Redesigning a minibinder against an I36 peptidase inhibitor

The starting design is a 71-residue minibinder with a short strand near its beginning, a loop after it and a long helix toward its end. It has no reliably predicted way of sitting on its target, a family I36 peptidase inhibitor from Actinomycetes. All structures and binding outcomes here are computer predictions, not measurements.

Target: MRSLTKAATMLLGAAATLAVLPVSPASADNGNNQPGCSRGEICFWWDTGTRFQKQFWYTGNHGGNNFMDGTSVSRLPVQDNARDVTNRDTDCQVRVGNLGNGLWTWVYIPNDGKRYFLSLVNNRNDRHERVGAPGCV

Starting design: DEKEVVVEFAFERDGNEGPNPRSFLKVLRMMRKAMRTMAGRSPPERREYQRLFRRVEREFMREMRRARRRD

Co-folded model of the target and the binder:
């Protein structure tokens, strides 16, 4: 059950009018775009450093996303351009996939918060999926 | 896209350097276990997994060399 941060929106019923703007359930990540890889986030890294990263909260396609450079959006696309991933999800493994000629290739990443080289899908990443438990979406 | 190949192995990094060699040993153990469970599989399926395992090894070695150069 991964609802810890998102369940707080139910407790803010009276303040919901003010919280609606900063908390969006439609966001591809937790919506904060802050540097670092926080608990609950799935973080992709452009290179071996920590400068260029993109955080996701849910399963998602990588097309249309750029790496962040601090709080700014960089010119570096995430799709086909990530070397590493860190899975800090509390409940779910993540699989990172490449689709080529009708064939999906998946690399599975445990949710242990460690940084992993994407191996066969490094710089060929198209999508990631949260997996391994019923509520992984 | 009903067709998929599952490669269950990624390599843990040790800081900002190359992939962790201990992670490679874990991958070797997992590949050995996977091959054992495939003993009842057809020869083409076994050969495909063997080819994938060799590719995983090549990607690991390539990344180790890249990180060691300190580009």
């Amino acid at each position: 059950m991964r609802s810890l941060t998102k369940a707080a929106t139910m407790l803010l019923g009276a303040a919901a009018t003010l919280a609606v703007l900063p908390v969006s359930p439609a966001s591809a990540d937790n919506g904060n775009n802050q540097p670092g890889c926080s608990r609950g986030e799935i973080c992709f890294w452009w290179d071996t450093g920590t400068r260029f990263q993109k955080q996701f909260w849910y399963t998602g396609n990588h097309g249309g996303n750029n790496f962040m450079d601090g709080t700014s959006v960089s010119r570096l696309p995430v799709q086909d351009n990530a070397r590493d991933v860190t899975n800090r999800d509390t409940d779910c493994q993540v699989r990172v996939g490449n689709l080529g000629n009708g064939l999906w290739t998946w690399v599975y990443i445990p949710n242990d918060g460690k940084r992993y080289f994407l191996s066969l899908v490094n710089n060929r990443n198209d999508r990631h999926e949260r997996v391994g438990a019923p509520g992984c979406v | 896209d009903e067709k998929e190949v599952v490669v269950e192995f990624a390599f843990e990094r040790d800081g900002n350097e190359g992939p962790n060699p201990r992670s490679f040993l874990k991958v070797l153990r997992m590949m050995r276990k996977a091959m054992r469970t495939m003993a009842g599989r057809s020869p083409p399926e076994r050969r495909e997994y063997q080819r994938l395992f060799r590719r995983v090894e090549r990607e690991f070695m390539r990344e180790m060399r890249r990180a060691r150069r300190r580009d």

Each step changes the binder and is compared with the working design, the best sequence so far.

Up, down or flat: where does binding go with F to S at position 9 and A to Y at position 10? Down, by prediction. The loop loses an aromatic ring and gains one next door, but neither version docks clearly enough to show why that hurts.

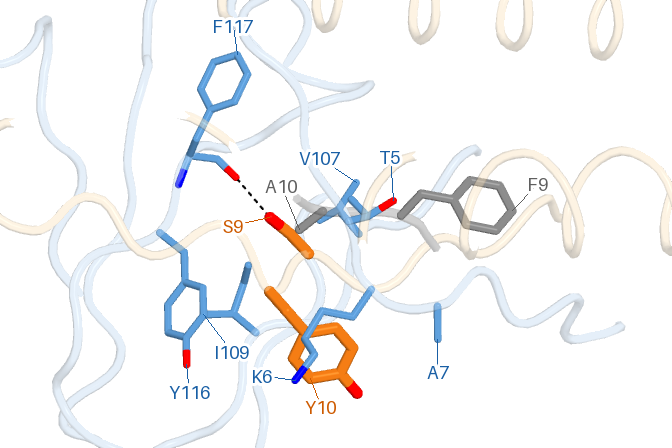
F to S at position 9 and A to Y at position 10 near target I109, Y116 and F117, with the old binder overlaid on the new pose, old side chains gray, new ones orange and target residues blue. These views use one predicted model apiece and draw its polar contacts as dashes; the text follows the consensus of the predictions, so the two can differ.

Does E to G at position 12 impair binding? Yes, predicted binding is impaired. Glycine removes a negative charge and can loosen a loop, though without a dependable pose either explanation is a guess.

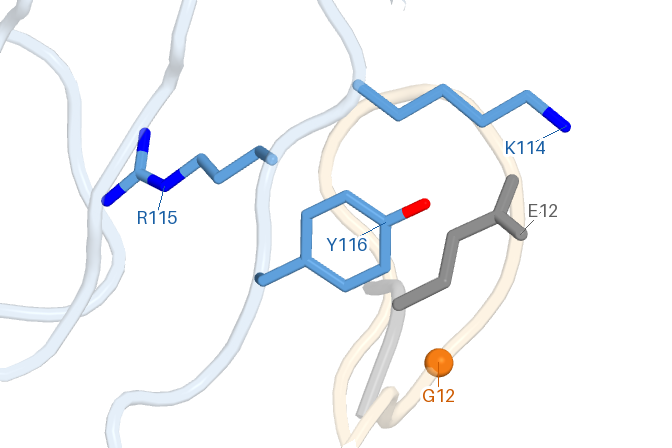
E to G at position 12, beside target K114, R115 and Y116.

With R to L at position 13 and E to H at position 63, does binding go down? Yes, it is predicted to drop. The loop and long helix each give up a charged residue, and the binder's placement stays uncertain.

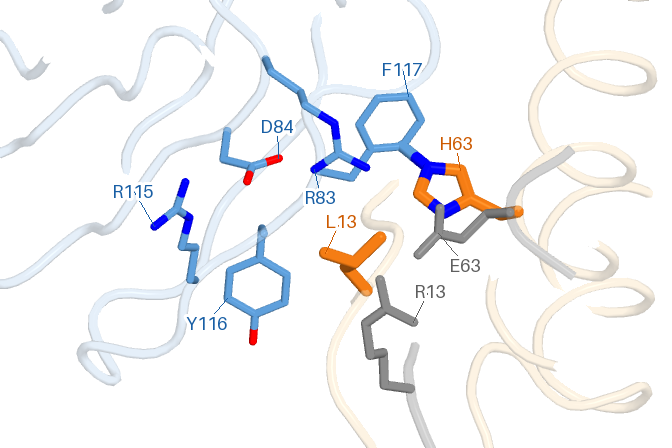
R to L at position 13 and E to H at position 63, overlaid near target R83, D84 and F117.

Do E to N at position 59 and E to V at position 63 affect binding at all? Yes, they weaken predicted binding. Two acidic side chains leave one face of the long helix, with no trustworthy contacts to explain the cost.

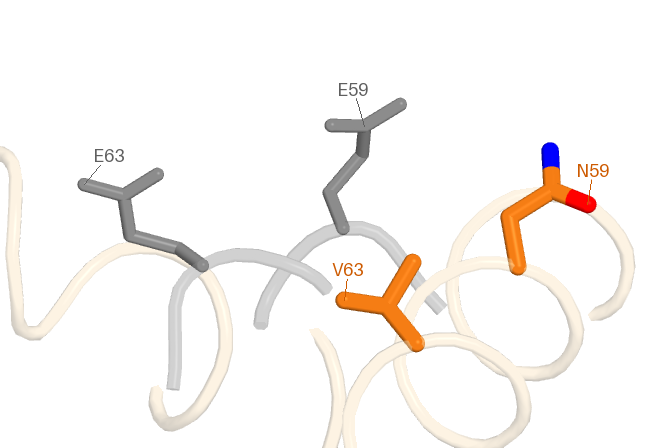
E to N at position 59 and E to V at position 63, overlaid, with no target residue nearby.

How does R to E at position 13 with P to M at position 19 compare with the working design? Its predicted affinity falls short. The pair reverses a loop charge and removes a rigid proline, and docking remains unresolved.

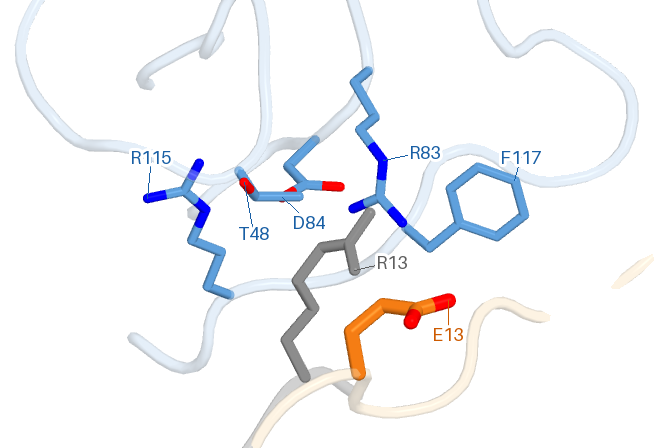
R to E at position 13, near target R83, D84 and R115.

Is binding up, down or flat after V to L at position 7 and E to P at position 59? Down, as modelled. Leucine enlarges a strand residue and proline tends to disrupt helices, but no reliable pose shows whether either matters.

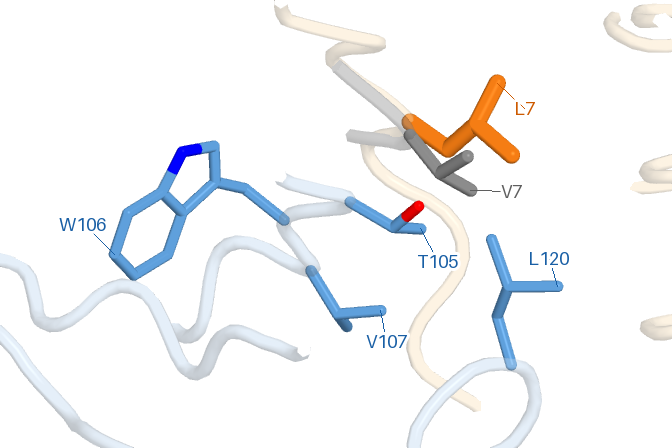
V to L at position 7, near target W106, V107 and L120.

Does E to V at position 4 impair binding? No, predicted binding is about the same. Valine generally suits a strand, yet the binder still finds no clear seat. The starting sequence remains the working design.

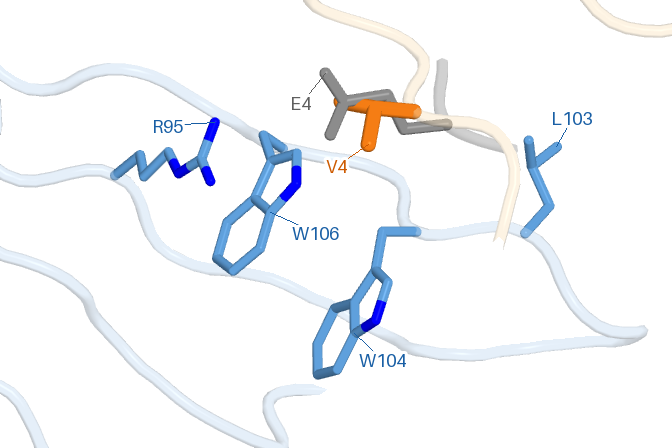
E to V at position 4, near target R95, W104 and W106.

If we introduce L to A at position 52, does binding go down? No, predicted binding goes up, and the change is kept. A definite pose appears, with A52 on the long helix resting against target L120. The smaller side chain probably makes room for that leucine. The binder's strand now pairs with target W104 and W106 through backbone hydrogen bonds, and its loop runs along target K114 to F117.

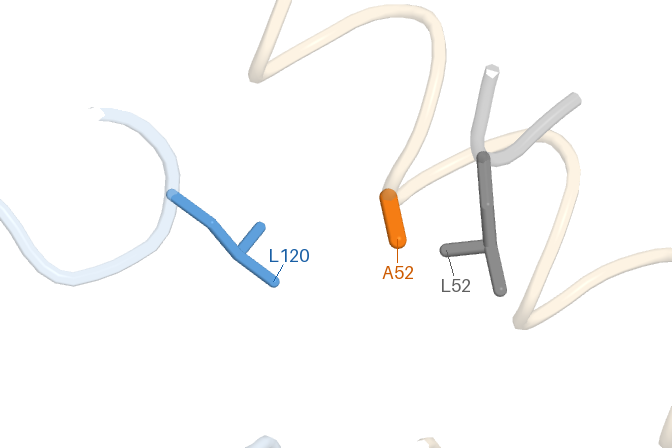
L to A at position 52, beside target L120.

Do A to G at position 10 and R to E at position 70 do anything to binding? Yes, they are predicted to weaken it. Binder A10 lies against target Y116, and binder R70 hydrogen bonds to target T48. With the methyl group and the hydrogen bond donor gone, the pose becomes uncertain, and either loss could be responsible.

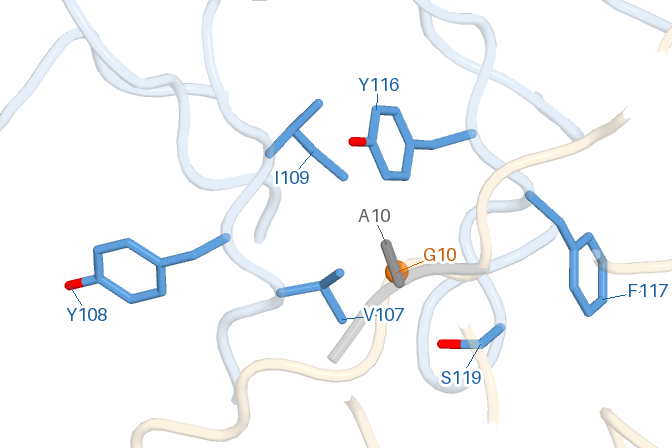
A to G at position 10, near target Y108, I109 and Y116.

How does V to F at position 6 with E to D at position 12 compare with the working design? It falls far short in predicted affinity. Binder V6 touches target Y108, while binder E12 meets target Y116 and forms a salt bridge with target K114. The variant has no clear placement, perhaps because phenylalanine crowds the tyrosine or the shorter aspartate reaches the lysine poorly.

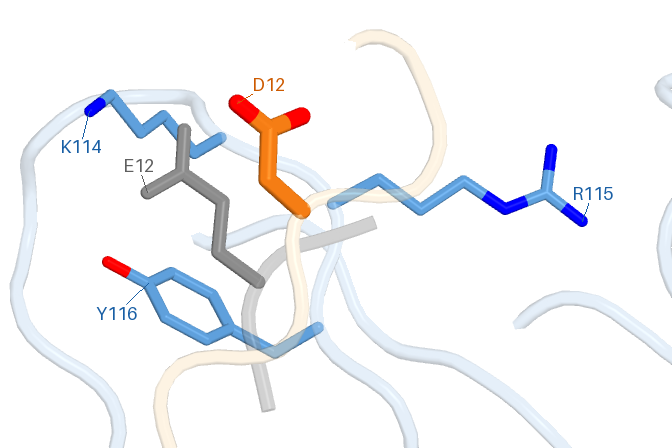
E to D at position 12, beside target K114 and Y116.

Up, down or flat for E to K at position 8 with F to I at position 11? Predicted binding is sharply down. Binder E8 only grazes target Y108, whereas binder F11 leans on target F117 and S119 and shares a backbone hydrogen bond with the former. Reliable docking disappears, and this step cannot separate the charge reversal from the lost ring.

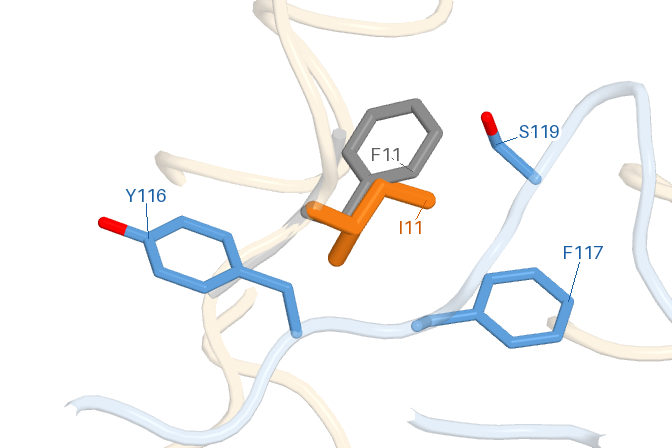
F to I at position 11, near target F117 and S119.

Do V to N at position 6 and E to G at position 12 impair binding? Yes, predicted binding is badly impaired. The hydrophobic neighbor of target Y108 turns polar, target K114 loses its acidic partner, and the binder no longer settles convincingly.

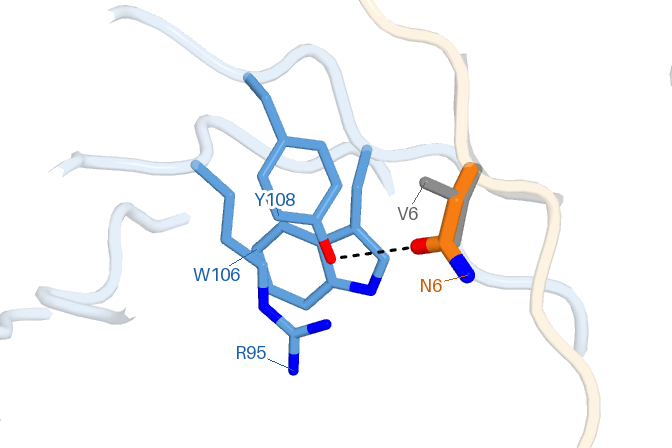
V to N at position 6, near target R95, W106 and Y108.

So with V to N at position 6 alone, does binding go down? Yes, computed binding drops steeply. This one change is enough to unsettle the pose. Valine favors strands and offers a nonpolar surface to target Y108, and asparagine likely serves both roles poorly.

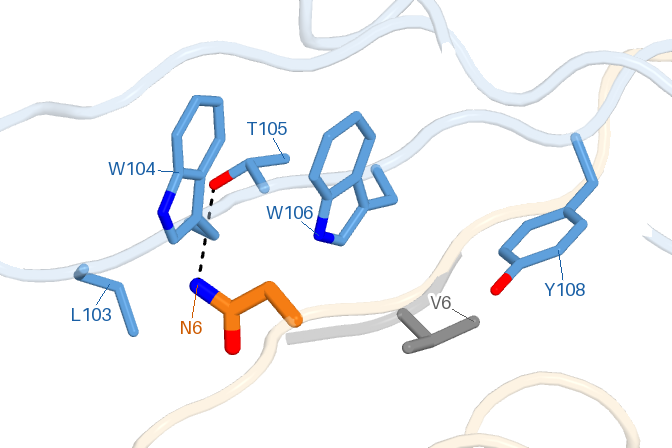
V to N at position 6, with target W104, W106 and Y108.

Does A to M at position 52 make any difference to binding? Yes, it weakens modelled binding. The defined contact with target L120 gives way to an uncertain pose. Both methionine and leucine trail alanine here, which suggests that space is tight.

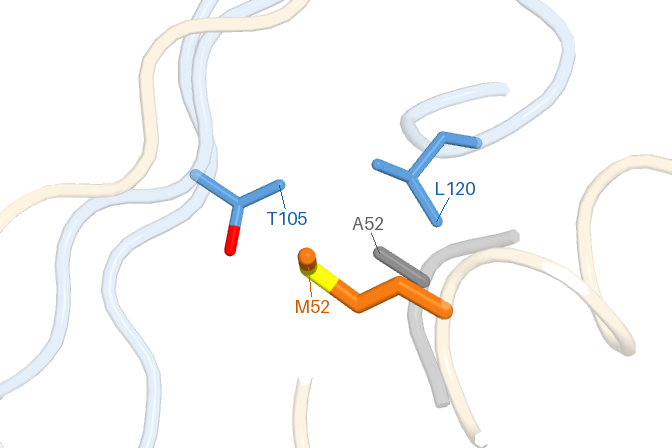
A to M at position 52, near target T105 and L120.

How does V to I at position 5 with F to I at position 11 compare with the working design? It far outperforms it in predicted affinity, and both changes carry forward. Binder I5 keeps valine's backbone bonds to target W104 and W106 and its contact with target L103, and also reaches target T105. Binder I11 stops packing against target F117 but keeps the backbone bond to it and still touches target S119.

Elsewhere, binder A10 gains a backbone bond to target Y108, and binder R13 no longer sits close to the like-charged target R83. A snugger strand may explain the gain, but neither change is tested alone. The same I11 accompanies a steep loss when paired with K8, so its partner evidently matters.

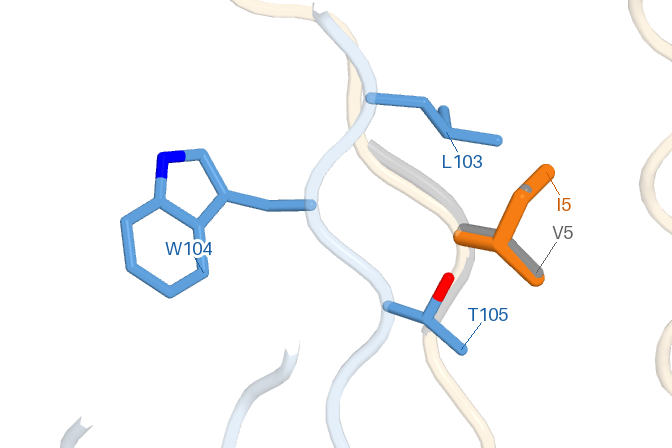
V to I at position 5, beside target L103, W104 and T105.

Is binding up, down or flat with R to E at position 13 and P to L at position 19? Far down, by prediction. Binder R13 forms a salt bridge with target D84, bonds to the backbone of target R115 and lies against target F117, which binder P19 just brushes. The variant lacks a dependable pose, plausibly because glutamate repels D84, though losing proline may contribute.

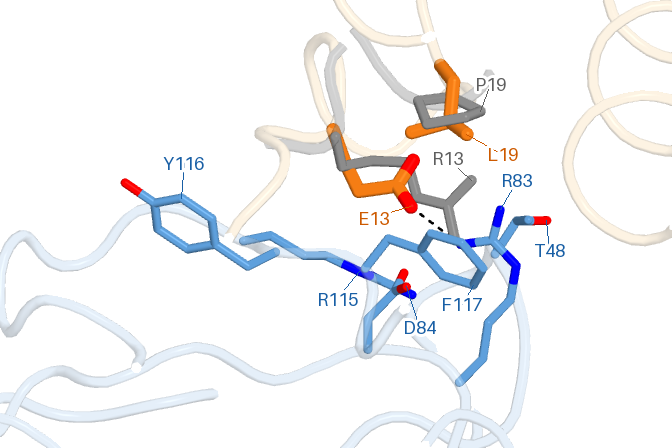
R to E at position 13 and P to L at position 19, near target D84, R115 and F117.

Does E to K at position 8 impair binding? Yes, expected binding is impaired. Both side chains merely skim target Y108, so the contacts do not explain the loss.

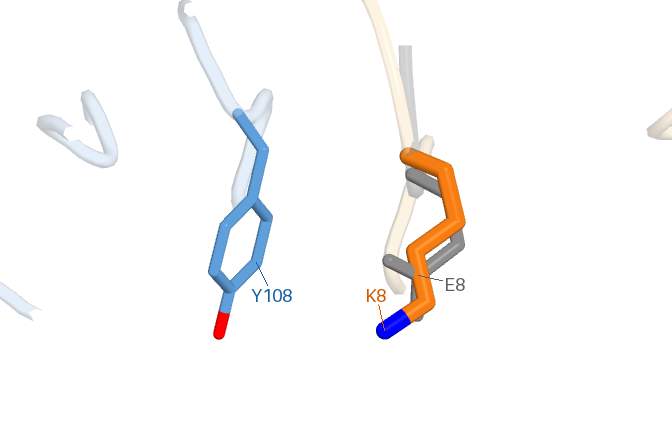
E to K at position 8, beside target Y108.

If E to K at position 8 comes with P to A at position 44, does binding go down? No, predicted binding goes up, and both changes are kept. Position 8 still skims target Y108, and neither residue at 44 makes lasting contact with the target. Binder E2 even loses its hold on target W104, and binder A10 its backbone bond to target Y108, so contacts do not account for the gain. Since K8 alone hurts, A44 makes the difference in this pair, perhaps by altering the shape or stability of the long helix.

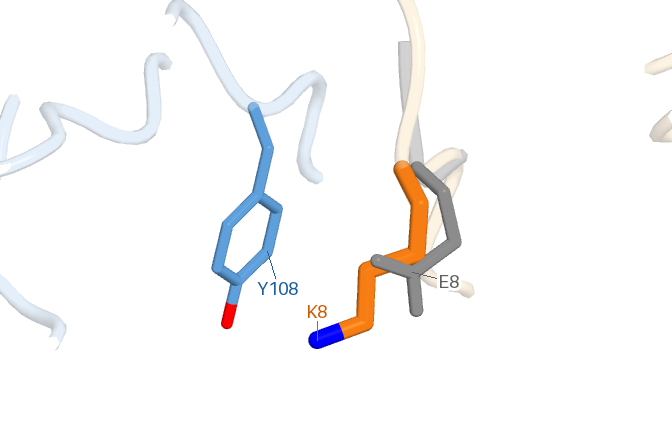
E to K at position 8, next to target Y108.

Do A to P at position 10 and E to G at position 12 affect binding at all? Yes, they greatly weaken predicted binding. Both original residues touch target Y116, and E12 also pairs with target K114. The pose is now doubtful, possibly because proline distorts the loop while glycine removes the salt bridge.

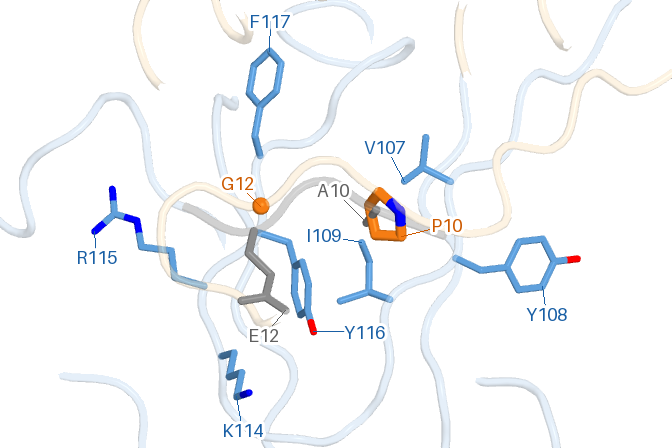
A to P at position 10 and E to G at position 12, near target Y108, K114 and Y116.

The best design carries I5, K8, I11, A44 and A52, and is predicted to bind far better than the start, with a well-defined interface.

Final design: DEKEIVVKFAIERDGNEGPNPRSFLKVLRMMRKAMRTMAGRSPAERREYQRAFRRVEREFMREMRRARRRD

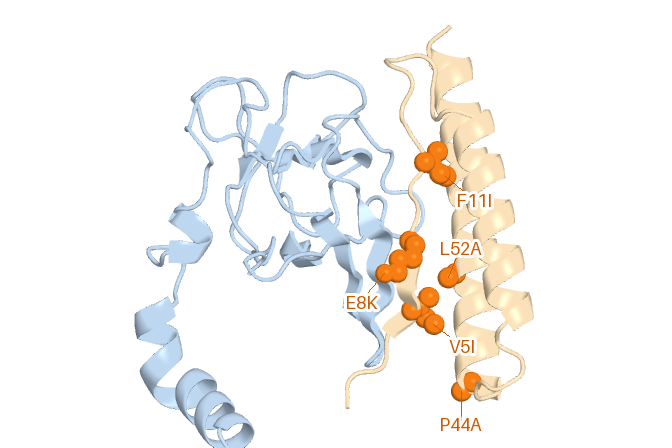
The final complex, with the target pale blue, the binder pale orange and the changed side chains as orange spheres.

The predictions favor a binder strand that pairs, backbone to backbone, with target W104, W106 and Y108. Branched hydrophobic residues suit it: binder I5 covers target L103 and T105, V6 meets target Y108, and V7 meets target L120. In the loop, binder I11 and R13 continue the backbone bonding, while A10 rests on target Y116. Complementary charges sit alongside, with binder E4 facing target R95, E12 facing target K114 and R13 facing target D84.

On the long helix, the predictions favor a small residue at 52, opposite target L120, and alanine over proline at 44, at least alongside K8. Farther along, the interface turns polar: binder E59 bonds to target N122, E63 pairs with target R83, and R66 and R70 pair with target D47. The clearest things to avoid are bulk at 52, asparagine at 6, glycine at 12 and lysine at 8 on its own. Replacing A10, R13, E59, E63 or R70 also looks unfavorable, though that evidence comes only from paired changes.